The surface this nanobody covers on UPF0235 protein ENR92_05010, from a Deltaproteobacteria bacterium, takes in the end of a helix, the loop after it, neighbouring strands and both ends of the chain. Every structure and binding effect described here is computed, not measured.

Target sequence: MARTFWVNVKPRARREAVVRRAQDEFLVTIHAPPADGEANRRLIELLAEFFHTAKSNIRILRGQKSRRKLIQVD

Starting nanobody: QVQLVESGGGLVQPGGSLRLSCAASRSISSFLVVGWYRQAPGKERESVASHIRGRPPRYADSVKGRFTISRDNAKNTVYLQMNSLKPEDTAVYYCTTIDFSSLEKSWGQGTQVTVSS

A model of the two together, with the target as the first chain:
């Protein structure tokens, strides 16, 4: 059914990437600064592209304001 | 690591049909996502069709109504049925998967589809 995993977000990065670090853990680098929900919006876009799915299938379950986030793909 | 082998590409006239196959080295019931990308010469790779477990398939606007993604679990194979083919469908088509357990994304080597009169 749904799959959950951890993401560590690195904002203000020179390159954007989604990198699998472990079975349940990704590093996501994002151009956007960490504030104002902009990083979260871009994070969801990058994950949707990576998982080949719609943005509506990607949810932040925990860590909305934290660099370490629990994500669900549904 | 999952191995994916695409087949079924070739040369076809406009209006024709092809069915692409993607044979997987493990049970496809273990995949969270199966999908097809394509890349034409000089262009970026684009999503064509995808199927996330438990959801309806999704398609690029350019192929809706013409292409159908499907699975055969008994054969460990993902298919892309391509109907009403157009010259702009000419590309290398890649099968992709994401494993449910590991979240590893895998790609096949690709199969060439050429639509030309």
């Amino acid at each position: 059914m749904a799959r959950t995993f951890w993401v560590n977000v690195k904002p203000r990065a020179r390159r954007e990437a989604v990198v699998r670090r472990a079975q349940d853990e990704f590093l996501v680098t994002i151009h956007a600064p960490p504030a104002d929900g902009e990083a979260n919006r871009r994070l969801i876009e990058l994950l949707a592209e990576f998982f080949h799915t719609a943005k509506s299938n990607i949810r932040i379950l925990r860590g909305q304001k934290s660099r370490r986030k629990l994500i669900q793909v549904d | 690591q999952v191995q994916l082998v695409e087949s079924g590409g070739g040369l076809v006239q406009p209006g024709g049909s092809l069915r692409l196959s993607c044979a997987a080295s493990r049970s496809i019931s273990s995949f969270l996502v199966v999908g097809w990308y394509r890349q034409a010469p000089g262009k970026e790779r684009e999503s064509v069709a995808s199927h996330i477990r438990g959801r309806p398939p999704r398609y690029a606007d350019s192929v809706k109504g013409r292409f159908t993604i499907s699975r055969d679990n008994a054969k460990n194979t993902v298919y892309l049925q391509m109907n009403s083919l157009k010259p702009e469908d000419t590309a290398v088509y890649y099968c992709t998967t994401i494993d449910f357990s590991s979240l590893e994304k895998s790609w096949g080597q690709g199969t060439q589809v050429t639509v030309s009169s």

Numbering runs sequentially along each chain, with no antibody scheme. At the start, the binder's CDR3 lies across target R3, F5, R20, F26, F50 and F51, and CDR1 also meets F51. Framework residues touch target H52, while CDR2 stretches from there to D74.

Round 1 swaps V33->T in CDR1, and the modelled interface improves. Valine only grazes target F51 and H52, whereas threonine hydrogen-bonds to the F51 backbone and rests against H52. The two side chains are similar in shape, so the gain probably comes from offering a hydroxyl to the backbone at the helix end. T33 joins the working design, the best so far and the base for the next swap.

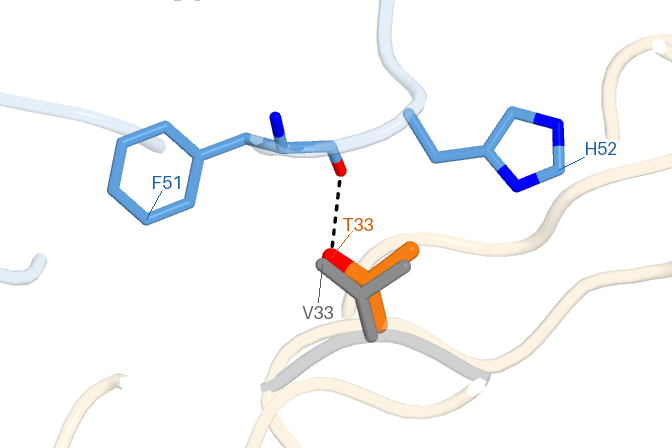
V33->T beside target F51 and H52, with the old side chain gray, the new one orange and the target blue. In every panel, a dashed line is a polar contact in that particular model; some don't hold up in repeat predictions, and the text doesn't count them.

Round 2 tries S102->T in CDR3, which leaves the modelled interface about the same. Either residue bonds to target R20 through its own backbone, so the added methyl seems to have little to do. Serine stays.

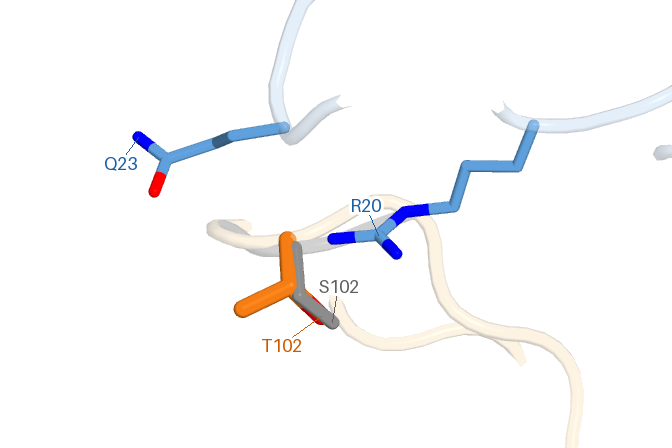
S102->T near target R20 and Q23.

With I52->L in CDR2, round 3 improves the modelled interface. Isoleucine in the working design touches target T53; leucine holds that contact and also reaches N57, V73 and D74. Moving the branch one carbon outward apparently lets the same hydrophobic bulk fit better against the target's C-terminal end. L52 is carried forward.

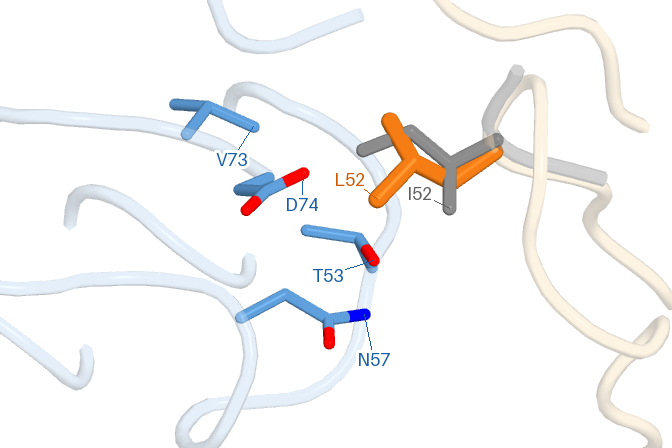
I52->L among target T53, N57, V73 and D74.

Round 4 combines R58->P, I98->V, F100->H and S101->G, and the modelled interface deteriorates. Proline gives up target A54, and valine keeps target F51 but loses F50. Histidine trades packing on target M1 and A2 for a bond to the M1 backbone, while glycine adds a backbone bond to target Q23. Elsewhere, new contacts form with target H52 and F51, but binder L52 slips off N57 and V73. Lost packing may outweigh the gains, though no single swap can be blamed. None is kept.

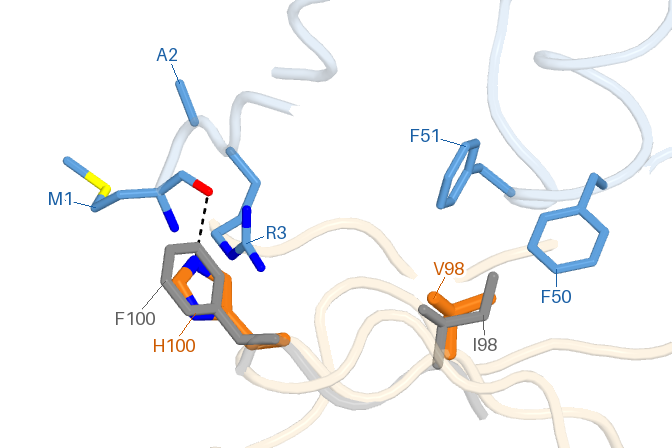
F100->H and I98->V with target M1, A2, R3, F50 and F51.

F100->Y alone, in round 5, makes no real difference to the modelled interface. Tyrosine preserves the packing and backbone bond with target R3, and exchanges packing on M1 and A2 for a hydrogen bond to the A2 backbone. It looks like an even trade, and the working design is unchanged.

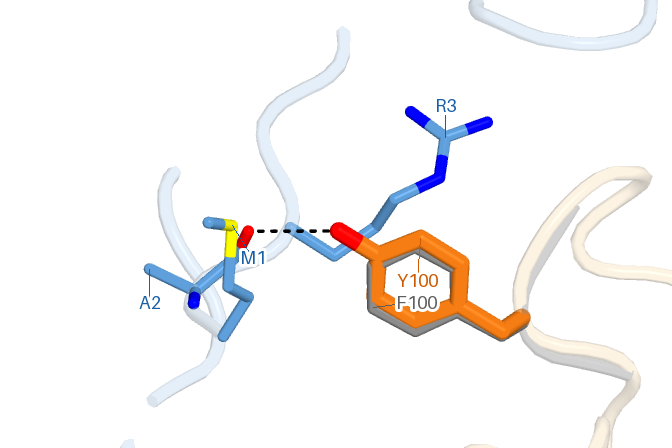
F100->Y beside target M1, A2 and R3.

Round 6 brings L52->G, R58->S, F100->S and L103->R, and the modelled interface deteriorates sharply. The binder can no longer be placed reliably, so only the old contacts offer clues. Binder L52 lay against target T53, N57, V73 and D74, R58 against A54, F100 against the N-terminus, and L103 against R3, F5 and F26. Shrinking three side chains while putting a positive charge beside target R3 plausibly undoes much of that packing. The set is dropped.

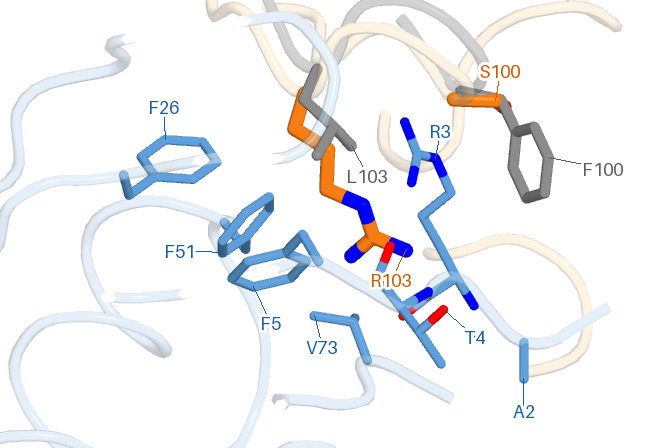
L103->R and F100->S, laid onto the earlier design's pose, with target R3, F5, F26 and F51.

Round 7 repeats S102->T, and again the modelled interface holds level. The backbone bond to target R20 persists, and the swap is not adopted.

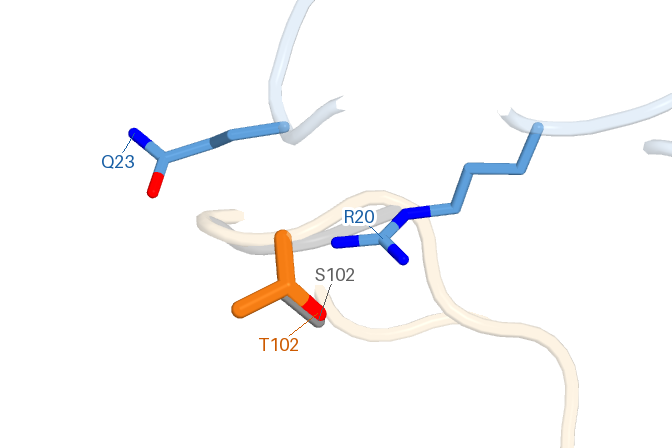
S102->T with target R20 and Q23.

In round 8, S101->A leaves the modelled interface essentially unchanged. This CDR3 position bonds to target R3 through its main chain, which alanine does too, suggesting that the serine hydroxyl is dispensable. The working design keeps serine.

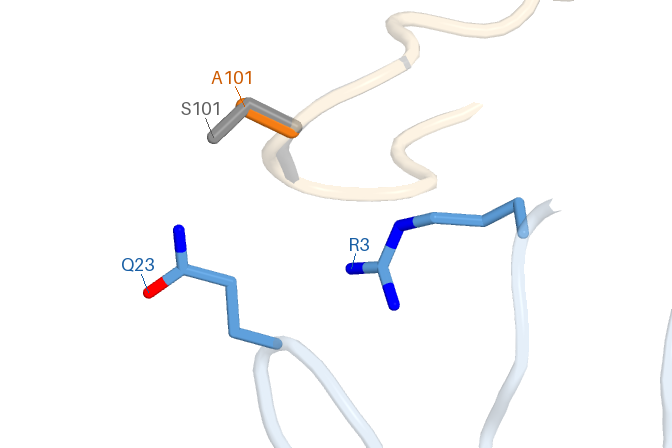
S101->A near target R3 and Q23.

L32->I, R58->T, I98->T and S101->G arrive together in round 9, and the modelled interface deteriorates badly. No dependable binding arrangement emerges. Before the swaps, binder L32 and I98 together covered target F50, F51 and V73, R58 touched target A54, and S101 bonded to target R3. Reshaping one hydrophobic contact and making another polar could spoil that cover, and glycine may loosen the loop, but the effects cannot be separated. All are discarded.

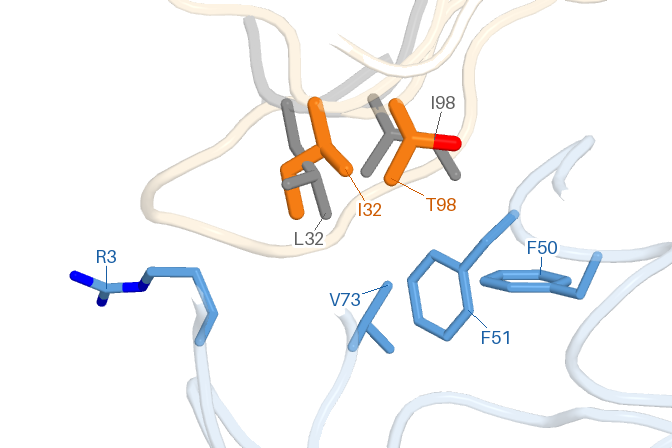
L32->I and I98->T with target R3, F50, F51 and V73.

Round 10 makes the CDR2 swap R55->S, and the modelled interface deteriorates. Arginine lies along target D74 and hydrogen-bonds to its backbone, while serine hardly reaches it. A long, positive side chain seems better suited to this acidic chain end, and a new contact between binder S47 and target H52 does not compensate. Arginine stays.

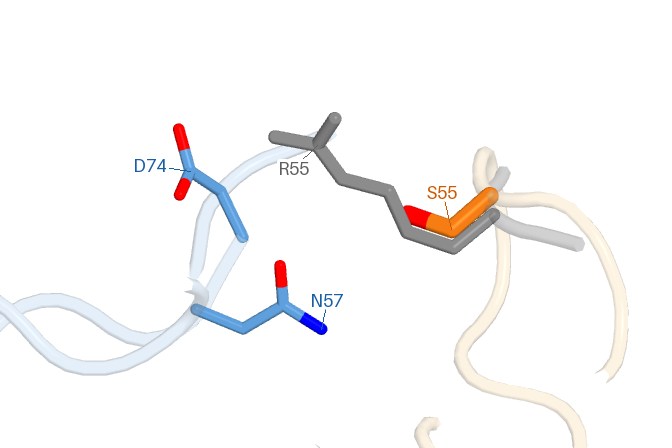
R55->S beside target N57 and D74.

After S101->N in round 11, the modelled interface is much as it was. Asparagine makes the same backbone bond to target R3 as serine and alanine, further evidence that the main chain does the work here. It is not kept.

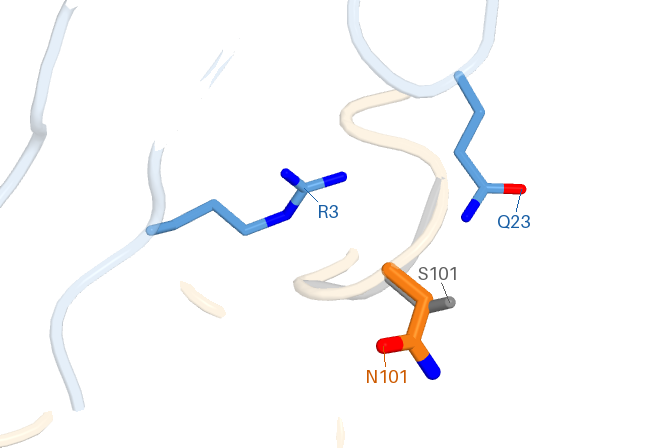
S101->N near target R3 and Q23.

Round 12 tests E104->Y, with little effect on the modelled interface. Glutamate leans on target R20 and forms a salt bridge with it, whereas tyrosine only brushes it. The contacts do not explain why that loss costs so little. Glutamate remains.

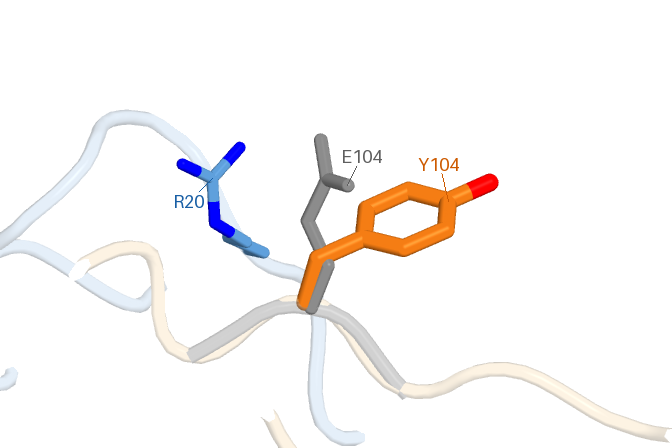
E104->Y beside target R20.

L52->E, in round 13, makes the modelled interface deteriorate severely. With no reliable placement of the binder, there are no new contacts to inspect. Leucine sat against target T53, N57, V73 and D74, so glutamate would probably bury a charge beside hydrophobic V73 and be repelled by D74. Leucine is retained.

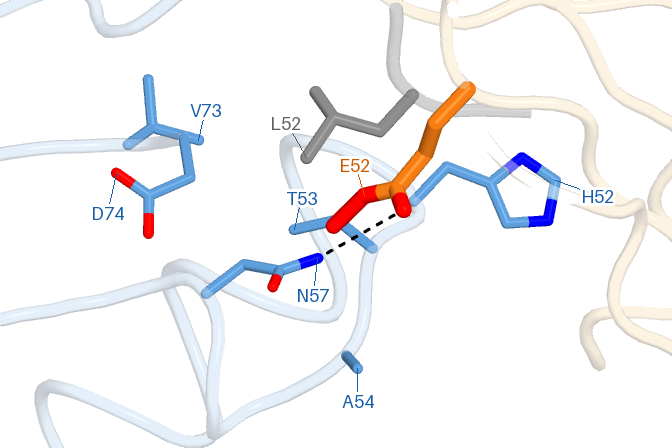
L52->E among target T53, N57, V73 and D74.

Round 14 tries R55->L, and the modelled interface deteriorates. Leucine still touches target D74, but its side chain cannot donate a hydrogen bond. Binder L52 also loses target N57 and V73, although binder R53 picks up M1. Taken with the serine result, this suggests that position 55 needs both reach and a donor at the tip. Arginine stays.

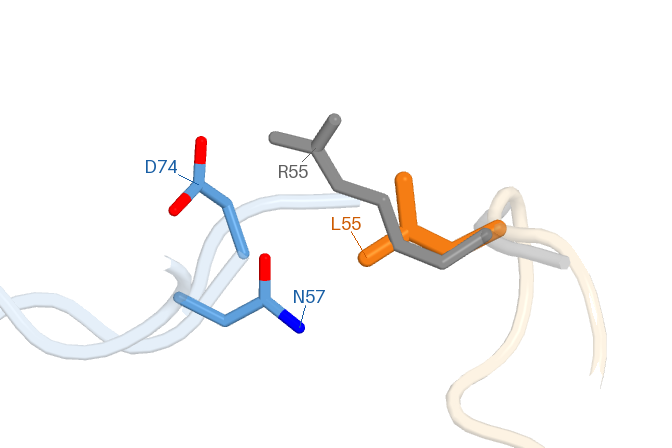
R55->L beside target N57 and D74.

Round 15 groups T96->D, I98->V, F100->Y and S102->T, and the modelled interface improves. Aspartate keeps threonine's hydrogen bond to target H52 and adds packing against it. Valine this time holds both target F50 and F51, tyrosine again bonds to the target's A2 backbone, and threonine preserves the bond to target R20. Binder T33 and L103 gain packing on target F51, as does binder S47 on H52, while binder S50 loses its bond to the H52 backbone.

A carboxylate is a natural partner for histidine, and the swaps at 100 and 102 were neutral alone. That makes D96 or V98 a plausible contributor, but neither is tested by itself, so the credit belongs to the combination. All four enter the working design.

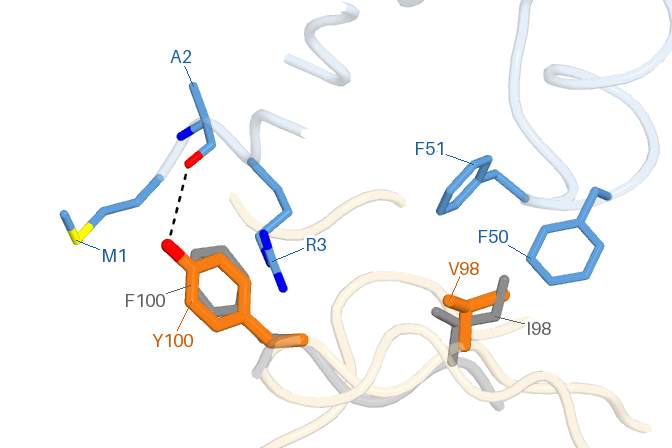
F100->Y and I98->V with target M1, A2, R3, F50 and F51.

With T33->L, V98->L, S101->Y and L103->Y in round 16, the modelled interface deteriorates steeply. The variant has no trustworthy position on the target. Leucine lacks the hydroxyl that T33 offered the target's F51 backbone, and every swap adds bulk, including where V98 met target F50 and F51 and where L103 met R3, F5, F26 and F51. Crowding is a reasonable guess, and none of these swaps is kept.

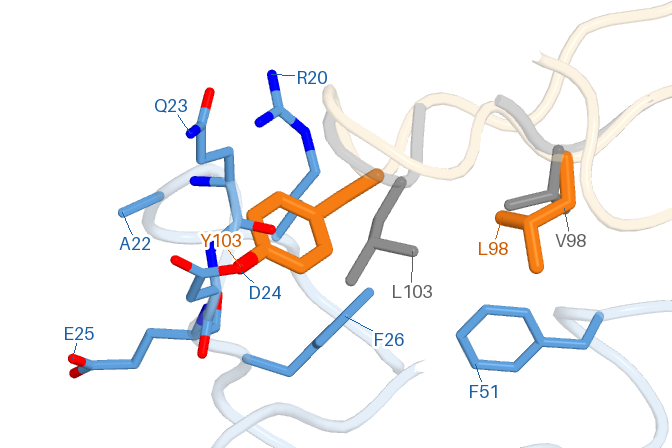
L103->Y and V98->L, laid onto the earlier design's pose, with target R20, Q23, F26 and F51.

Round 17 shortens a side chain with E104->D, and the modelled interface stays about level. Aspartate keeps the salt bridge to target R20 but loses the packing. Since tyrosine was tolerated too, this position seems to contribute little. Glutamate stays.

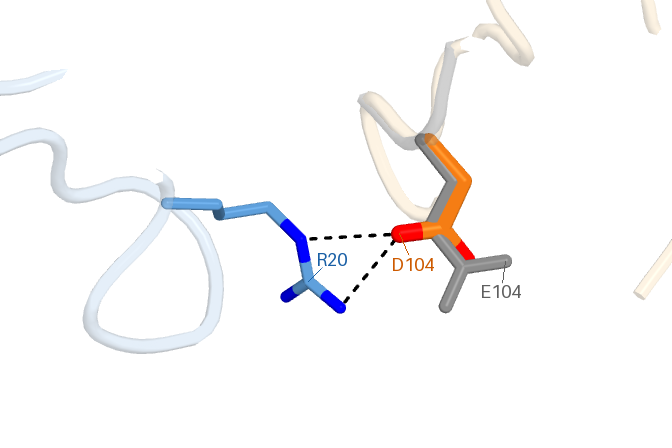
E104->D beside target R20.

R53->F, in round 18, neither helps nor harms the modelled interface appreciably. Arginine only skims target M1, while phenylalanine settles against it and their backbones form a hydrogen bond. Contacts with a potentially mobile chain end may be worth little, and the swap is left out.

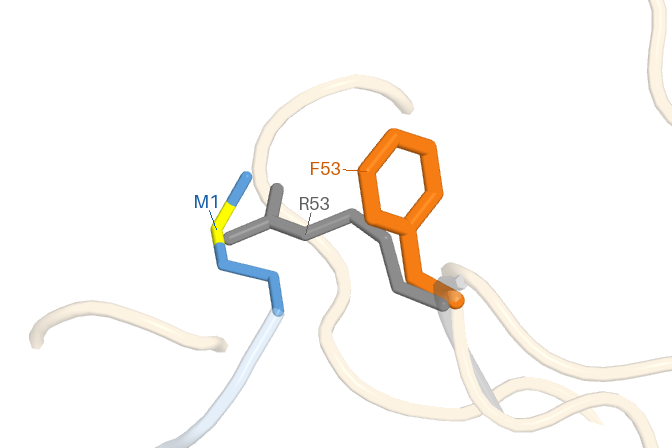
R53->F beside target M1.

The best design overall is the one from round 15, carrying V33->T, I52->L, T96->D, I98->V, F100->Y and S102->T. Its modelled interface is greatly improved over the start and is predicted with confidence.

Final nanobody: QVQLVESGGGLVQPGGSLRLSCAASRSISSFLTVGWYRQAPGKERESVASHLRGRPPRYADSVKGRFTISRDNAKNTVYLQMNSLKPEDTAVYYCDTVDYSTLEKSWGQGTQVTVSS

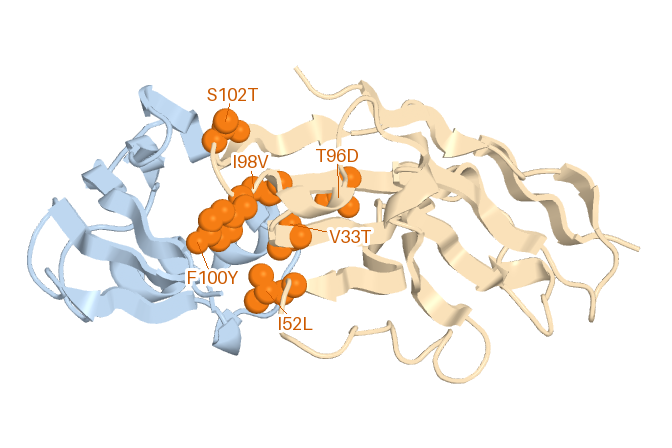
The whole final complex, with the target pale blue, the binder pale orange and side chains that differ from the start as orange spheres.

Against this target, the predictions favor modestly sized aliphatic side chains at binder 32, 98 and 103 to cover target F5, F26, F50 and F51, though that evidence comes from grouped swaps. Beside them, they favor threonine at 33 to bond with the F51 backbone and, as part of a combination, aspartate at 96 facing target H52. At the target's C-terminal end, they favor leucine at binder 52 for packing and arginine at 55 for reach and hydrogen bonding.

Binder position 100 accepts phenylalanine or tyrosine against target R3. Positions 101 and 102 work through their backbones and tolerate the small side chains tried singly, and 104 is permissive. What the predictions disfavor is a negative charge at 52, a short or purely hydrophobic side chain at 55, and combined swaps that strip, enlarge or add polarity to the binder's hydrophobic contacts.